User: How does this starting nanobody sit on its target, peptide methionine sulfoxide reductase MsrB?

Target: MKETKGTEKQDAPAEKSEEQWKEVLSKDQYIVLRQKGTEAPFTGKYYANKEKGTYLCAACGQELFSSDTKYDSGSGWPSFFKPLADDKVTLKEDHSHFMERTEVVCSRCGSHLGHVFDDGPKPTGKRFCMNSISMDFKKEE

Starting nanobody: EVQLVESGGGVVQPGGSLRLSCVASRIPVGLYAMAWYRQTPGNQRDWLATIASNGYLKYADSVKGRFTVSRDNAKNTVYLQMNSLRPEDTALYYCRDMEGGYWGQGTLVTVSS

Backbone model:
Amino acid sequence: MKETKGTEKQDAPAEKSEEQWKEVLSKDQYIVLRQKGTEAPFTGKYYANKEKGTYLCAACGQELFSSDTKYDSGSGWPSFFKPLADDKVTLKEDHSHFMERTEVVCSRCGSHLGHVFDDGPKPTGKRFCMNSISMDFKKEE
Amino acid sequence: EVQLVESGGGVVQPGGSLRLSCVASRIPVGLYAMAWYRQTPGNQRDWLATIASNGYLKYADSVKGRFTVSRDNAKNTVYLQMNSLRPEDTALYYCRDMEGGYWGQGTLVTVSS
């Protein structure tokens, strides 16, 4: 049984040190969720998933997207036209490399999920382009 | 600044062929998912085809078997070979970097009898 010494939950939700994240995430999950990696296109297990259910942050378990908003964007990554609610994700400017993009992170734990673009379908016109490894899927019964 | 410049559009008879080119500046086309879209007046841009950085290809059902996407990394160019063209293929055709969100200016294809 592992005890967390001197630990009282701080005011900030779901905080872990990066060393604690390395202990609970697989190596590949850590690279994408915490170090802003991107999985290879067309390889993620949820790219072609058409099952009904809810997509969760793989790091902290927060509900992020419904299968009802998932669509085939042709991008090679699972894509959604909106999150379950606006407060499930946080949008951040990303000026990495010579690109200007909008990063999408889990609002609860700050883990990197992907990027959002303005080439999506009605009704939102948005494409939330997410890494499969950043998410878990809870199939609807 | 990233620029994508499409060319190769024009007027062609039904059943004909065209090859579109998209020359990129400031991004290597081999490192990103590059795609073709088209737009008719009053409609959103429709995705047609993608060539991914790892060489994977995907096509919309409406063009599968008739269109082929490819690229030449030495020329930093993406191509769309369009065969068996139909009047409903008449549109403004765009190249896009799907990972950086950049659009080209478009090239017009008109398929008319």

Expert: All structures and binding outcomes here are computed predictions, not measurements. Numbering runs sequentially along each chain, without an antibody scheme.

The binder's CDR2 loop rests against target Pro41 and Phe42, and its Lys58 forms a salt bridge with target Asp72. CDR3 spans target Trp77, Met99 and Asp119, while framework tryptophans add contacts.

User: The first step is p.Gly100Ile. Binder Gly100 grazes target Met99, Glu100, Arg101 and Phe117. What happens?

Expert: It ranks about the same, so the start remains the incumbent, the design each step builds on. Isoleucine meets target Met99 while binder Tyr32 loses that contact, possibly an even trade.

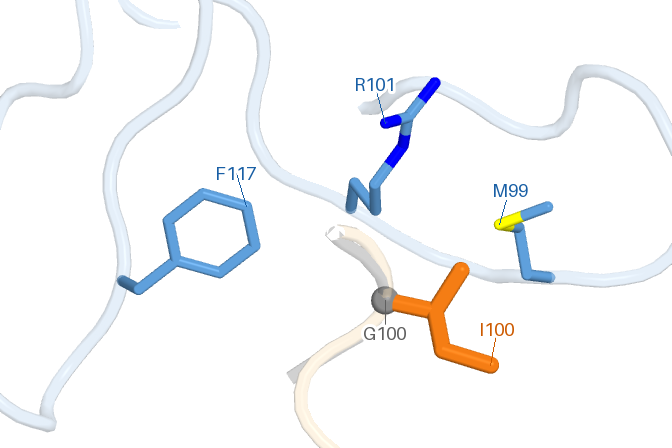
Mutation p.Gly100Ile, with the old residue gray, the new orange, and target Met99, Arg101 and Phe117 blue. The close-ups each come from a single predicted structure, whose polar contacts are dashed; the description keeps to bonds found in a majority of the models.

User: What about p.Ser53Leu with p.Asn54Arg? Ser53 brushes target Pro41, while Asn54 lies against that proline and hydrogen-bonds to its backbone.

Expert: The pair ranks worse, and the binder cannot be placed reliably. Losing asparagine's hydrogen bond may matter, but either mutation could be responsible.

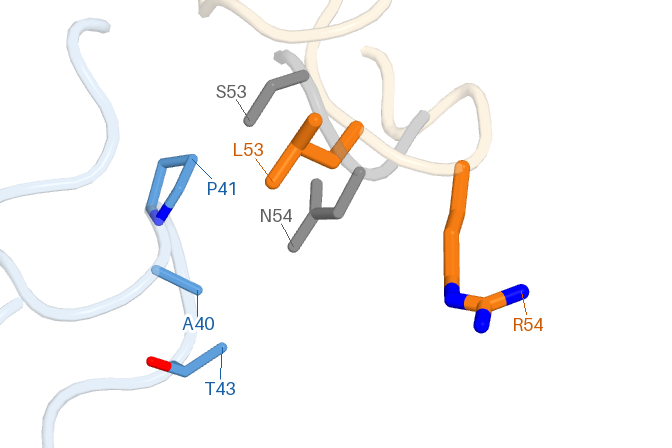
Mutations p.Ser53Leu and p.Asn54Arg with target Ala40, Pro41 and Thr43.

User: And p.Ala52Val, where alanine sits against target Pro41 and Phe42?

Expert: That ranks far worse. No dependable arrangement emerges, perhaps because the space beside those rings cannot hold a branched side chain.

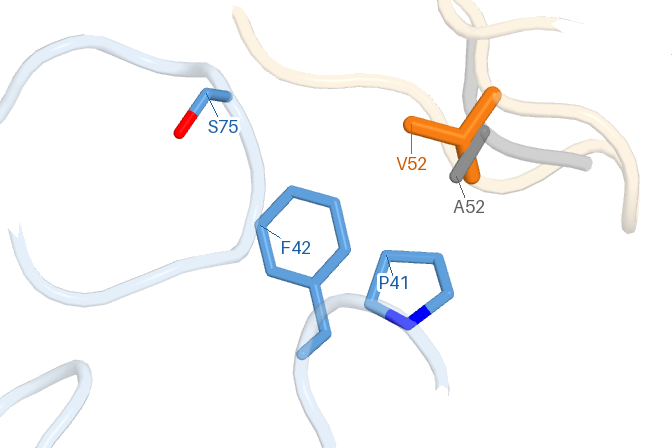
Mutation p.Ala52Val with target Pro41, Phe42 and Ser75.

User: Next, p.Asn54Asp alters the contact with target Pro41, and p.Tyr102Trp replaces a tyrosine that touches target Met99 and hydrogen-bonds to the backbone of target Phe98 and Glu100.

Expert: Together they rank worse, with an uncertain placement. Aspartate lacks asparagine's hydrogen-bond donor and tryptophan is bulkier than tyrosine, so both are suspects.

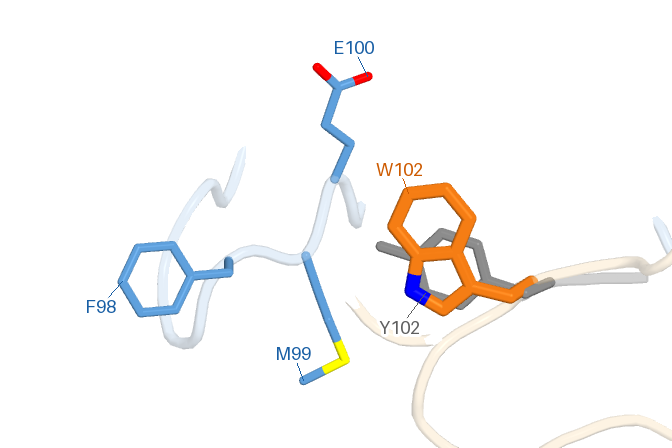
Mutation p.Tyr102Trp with target Phe98, Met99 and Glu100.

User: How do p.Arg26Tyr and p.Tyr32Phe fare? In CDR1, Arg26 skims target Phe98 and Tyr32 leans on target Met99.

Expert: The ranking is essentially unchanged, and neither is kept. Binder Tyr26 finds no lasting partner, while Phe32 retains target Met99, suggesting the hydroxyl is dispensable.

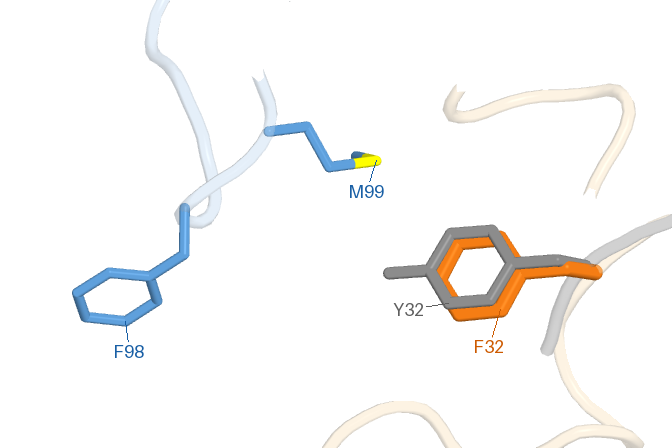
Mutation p.Tyr32Phe with target Phe98 and Met99.

User: Consider p.Ser53Asn with p.Tyr102Thr. The serine grazes target Pro41, and the tyrosine engages target Phe98, Met99 and Glu100.

Expert: This ranks better and becomes the incumbent. Asn53 still only grazes target Pro41, and Thr102 has no stable contact. However, binder Val2 now meets target Phe98, and binder Thr50 meets target Phe42. The nanobody may settle more snugly, though neither mutation can be credited alone.

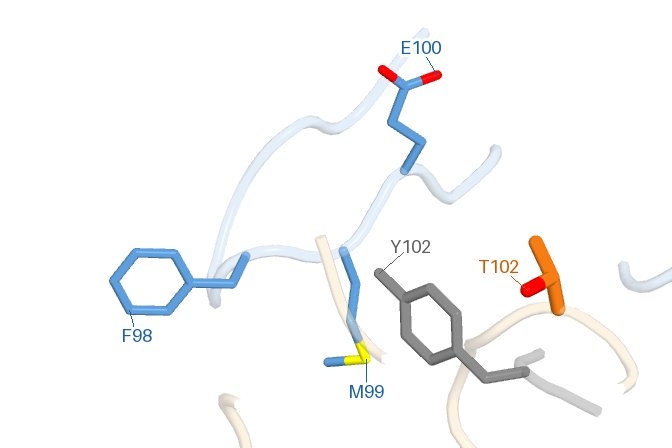
Mutation p.Tyr102Thr with target Phe98, Met99 and Glu100.

User: From there, what do p.Asn54Asp and p.Tyr56Val do? Asn54 bonds to target Pro41, and Tyr56 lies against target Phe42.

Expert: They rank far worse, leaving no trustworthy pose. Removing a hydrogen-bond donor and an aromatic ring together plausibly undermines CDR2's fit.

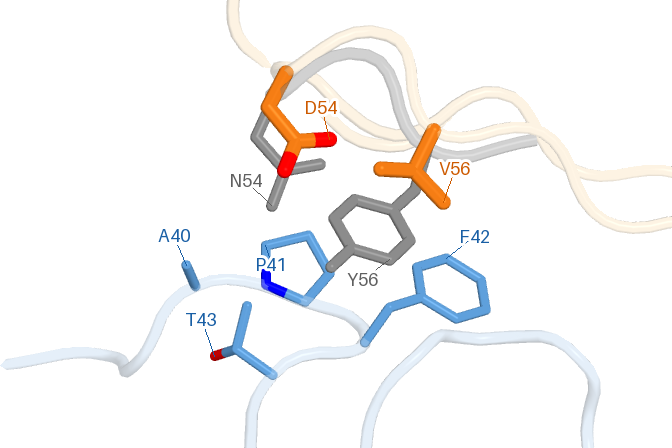
Mutations p.Asn54Asp and p.Tyr56Val, laid onto the earlier design's pose, with target Pro41 and Phe42.

User: And p.Asn54Arg alone, at that same contact with target Pro41?

Expert: It ranks far worse than the incumbent. The placement is unresolved, but arginine is probably too long to reproduce asparagine's close backbone bond.

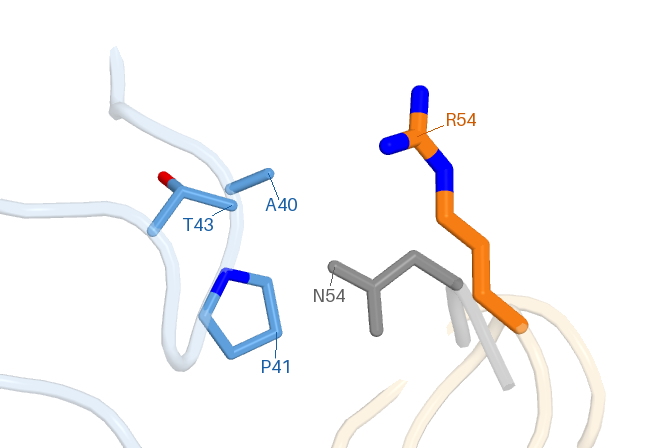
Mutation p.Asn54Arg with target Ala40, Pro41 and Thr43.

User: What of p.Ile27Thr plus p.Tyr56Trp? Ile27 in CDR1 brushes target His97, and Tyr56 rests on target Phe42.

Expert: The result is a far worse ranking, without a reliable pose. Tryptophan may be too large here despite being aromatic, although threonine's effect is not separated.

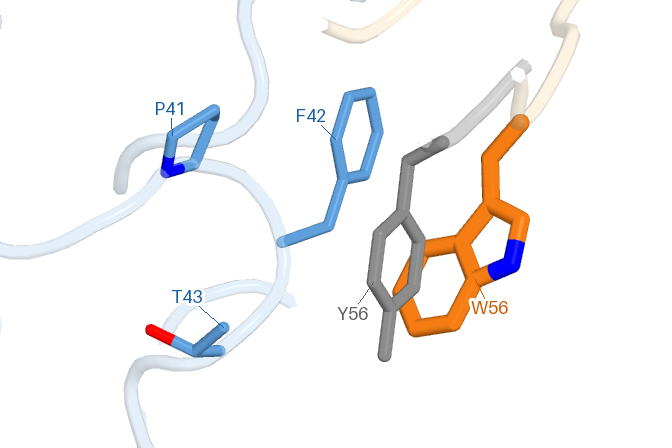
Mutation p.Tyr56Trp with target Pro41, Phe42 and Thr43.

User: Take p.Asp97Met and p.Glu99Val in CDR3. Asp97 skims target Met99, while Glu99 touches target Trp77 and bonds through its own backbone to target Arg101.

Expert: This step ranks worse. Valine keeps both of glutamate's contacts, and the new methionine meets target Met99, which binder Tyr32 loses. Binder Tyr37 gains target Asp119. These contacts do not readily explain the drop.

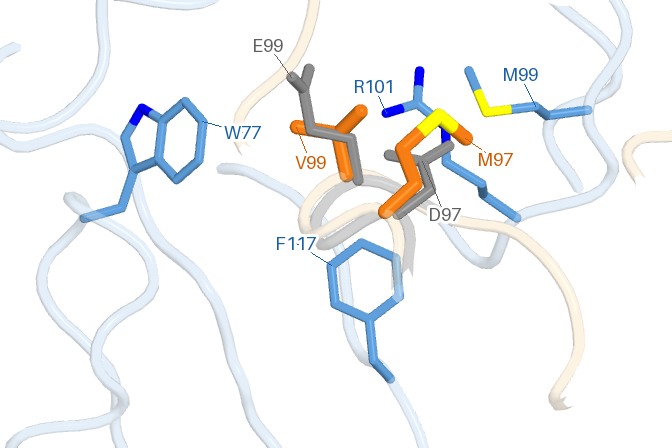
Mutations p.Asp97Met and p.Glu99Val with target Trp77, Met99 and Arg101.

User: How about p.Tyr56Ile with p.Arg96Asn? Tyr56 contacts target Phe42. Arg96 forms salt bridges with target Asp118 and Asp119, though it lies near the similarly charged target Arg127.

Expert: The design ranks far worse and has no convincing placement. Losing the ring, the salt bridges or both could account for it.

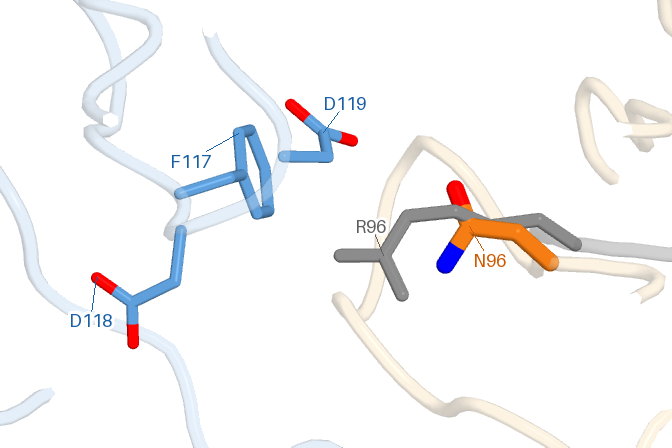
Mutation p.Arg96Asn with target Phe117, Asp118 and Asp119.

User: What if p.Arg96Tyr alone replaces that salt-bridging arginine?

Expert: It ranks worse. Tyrosine touches and hydrogen-bonds to target Asp119, and binder Met98 picks up target Gly74. A neutral hydrogen bond apparently cannot replace charge pairing at this acidic patch.

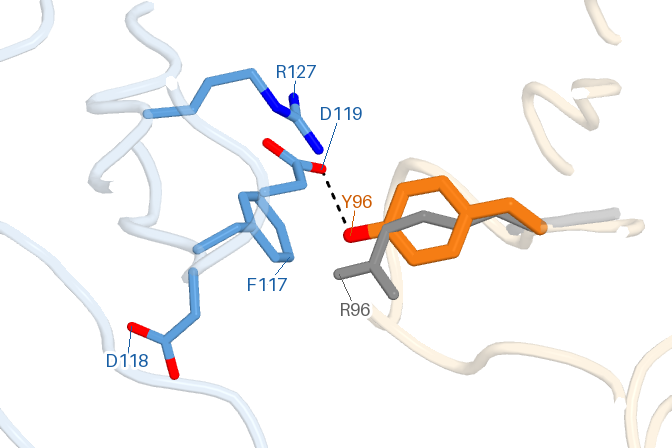
Mutation p.Arg96Tyr with target Asp118, Asp119 and Arg127.

User: And p.Ala33Val in CDR1, where alanine touches target Trp77?

Expert: The design ranks better, and this mutation joins the incumbent. Valine keeps target Trp77 and also reaches target Pro41, so its extra methyl groups probably fill a hydrophobic gap between the rings.

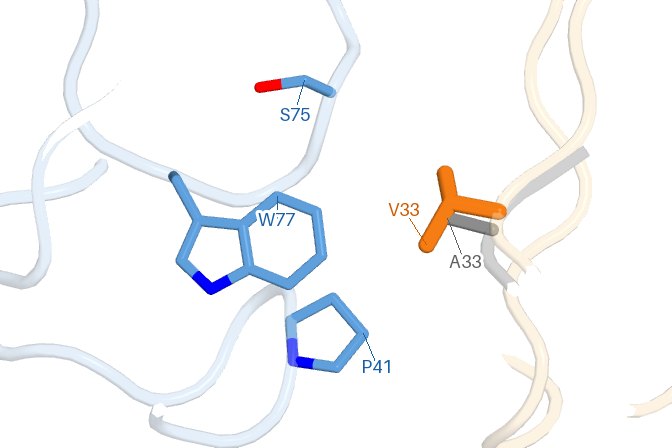
Mutation p.Ala33Val with target Pro41, Ser75 and Trp77.

User: What follows from p.Tyr56Arg, at the contact with target Phe42?

Expert: A far worse ranking. The binder adopts a different pose, with arginine merely grazing target Glu100. The tyrosine ring may therefore help set the orientation.

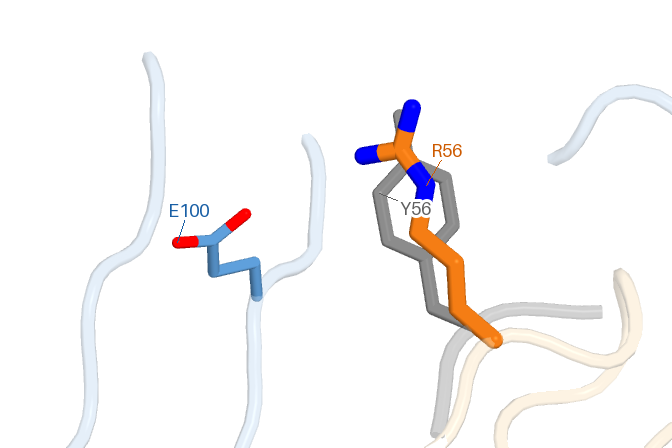
Mutation p.Tyr56Arg with target Glu100, the old binder laid onto the new pose.

User: Then there is p.Met98Asp. Binder Met98 lies against target Ser75, and its backbone hydrogen-bonds to target Arg127.

Expert: It ranks far worse, and the pose is uncertain. Aspartate likely sacrifices nonpolar packing while bringing negative charge near target Asp119.

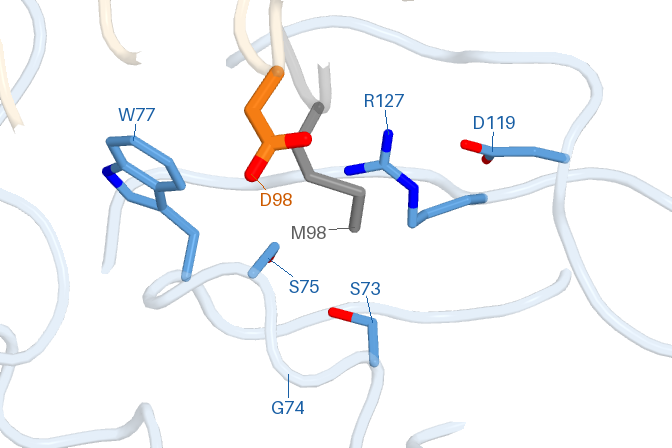
Mutation p.Met98Asp with target Ser75, Trp77, Asp119 and Arg127.

User: How do p.Arg26Asn and p.Ala52Gly compare? Arg26 brushes target Phe98, and Ala52 sits against target Pro41 and Phe42.

Expert: They rank worse. Asn26 has no persistent contact, Gly52 only skims target Phe42, and binder Gln44 loses its contact with target Pro121. Given the earlier valine result, alanine may be the best-fitting size, though glycine is not tested alone.

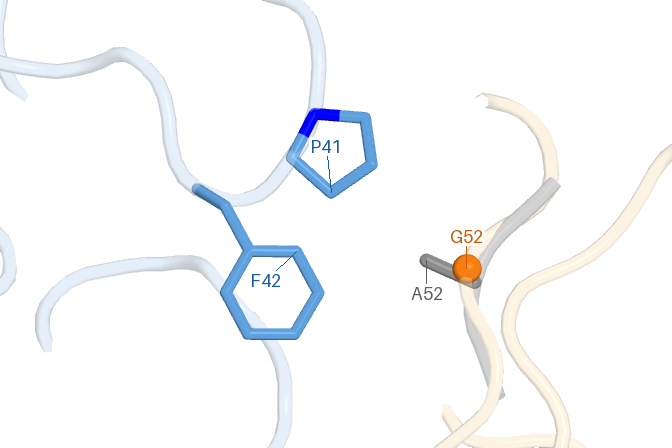
Mutation p.Ala52Gly with target Pro41 and Phe42.

User: And p.Tyr56Glu, replacing the ring beside target Phe42?

Expert: This ranks far worse. Glutamate still touches target Phe42, and binder Tyr37 gains packing and a hydrogen bond with target Asp119, but binder Asn54 no longer nestles against target Pro41. A carboxylate probably suits this nonpolar patch poorly.

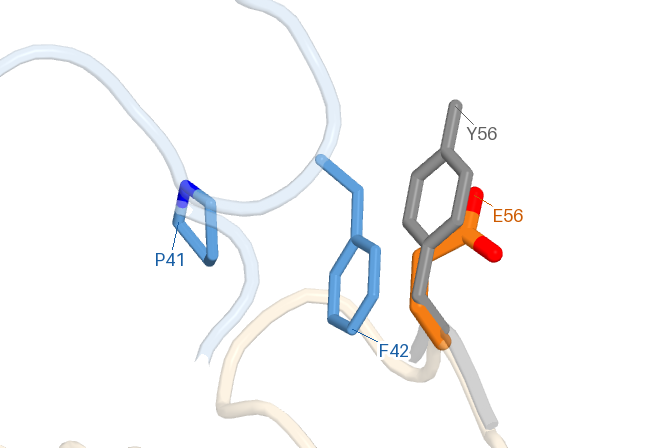
Mutation p.Tyr56Glu with target Pro41 and Phe42.

User: What about p.Asp97Phe with p.Gly100Met? Both old residues graze target Met99, and the glycine also brushes target Arg101 and Phe117.

Expert: It is roughly a tie, so the incumbent stays. Phe97 finds no steady partner, and binder Tyr37 gains a hydrogen bond to target Asp119. Binder Met100 takes over target Met99 from binder Tyr32, perhaps another even exchange.

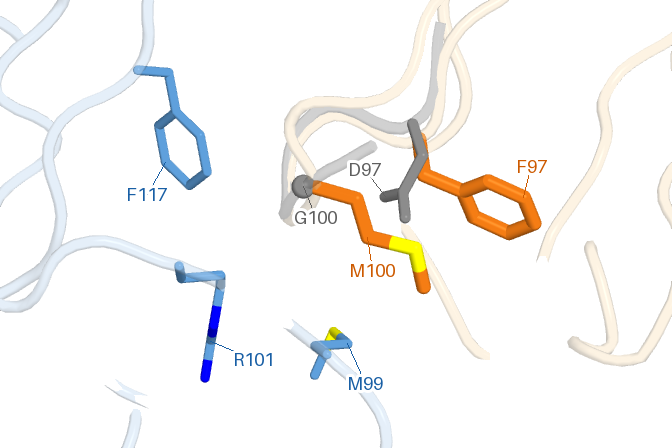
Mutations p.Asp97Phe and p.Gly100Met with target Met99, Arg101 and Phe117.

User: Which design is best overall?

Expert: The one carrying p.Ala33Val, p.Ser53Asn and p.Tyr102Thr. It ranks far better than the start, with moderate confidence in its predicted interface.

Final nanobody: EVQLVESGGGVVQPGGSLRLSCVASRIPVGLYVMAWYRQTPGNQRDWLATIANNGYLKYADSVKGRFTVSRDNAKNTVYLQMNSLRPEDTALYYCRDMEGGTWGQGTLVTVSS

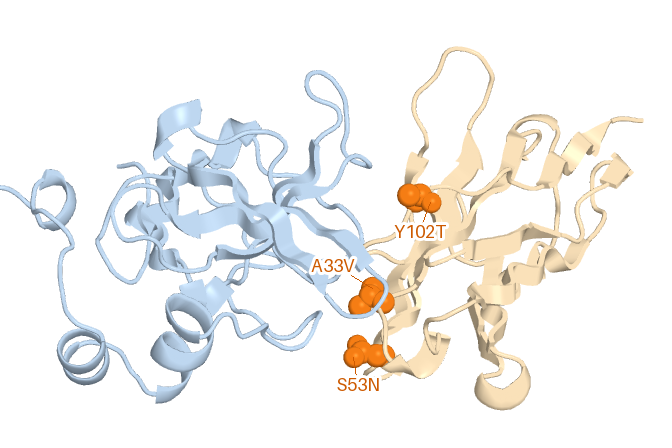
The whole final complex, with the target pale blue, the binder pale orange and side chains that differ from the start as orange spheres.

User: So what does this target want from a binder?

Expert: The predictions favor a close fit around target Pro41 and Phe42. On the binder, that means small Ala52, hydrogen-bonding Asn54, aromatic Tyr56 and compact, hydrophobic Val33, which also reaches target Trp77.

They also favor positive Arg96 opposite target Asp119 and nonpolar Met98 beside target Ser75. Binder Lys58 pairs with target Asp72, though no step tests it, and the CDR3 backbone bonds to target Arg101 and Arg127. Binder position 102 does not need its tyrosine, and added bulk at 100 brings no evident gain.

They disfavor valine at binder position 52, charged residues at 54 or 56, aspartate at 98 and loss of the positive charge at 96. Every design that replaces Tyr56 ranks far worse, making it the clearest residue to preserve.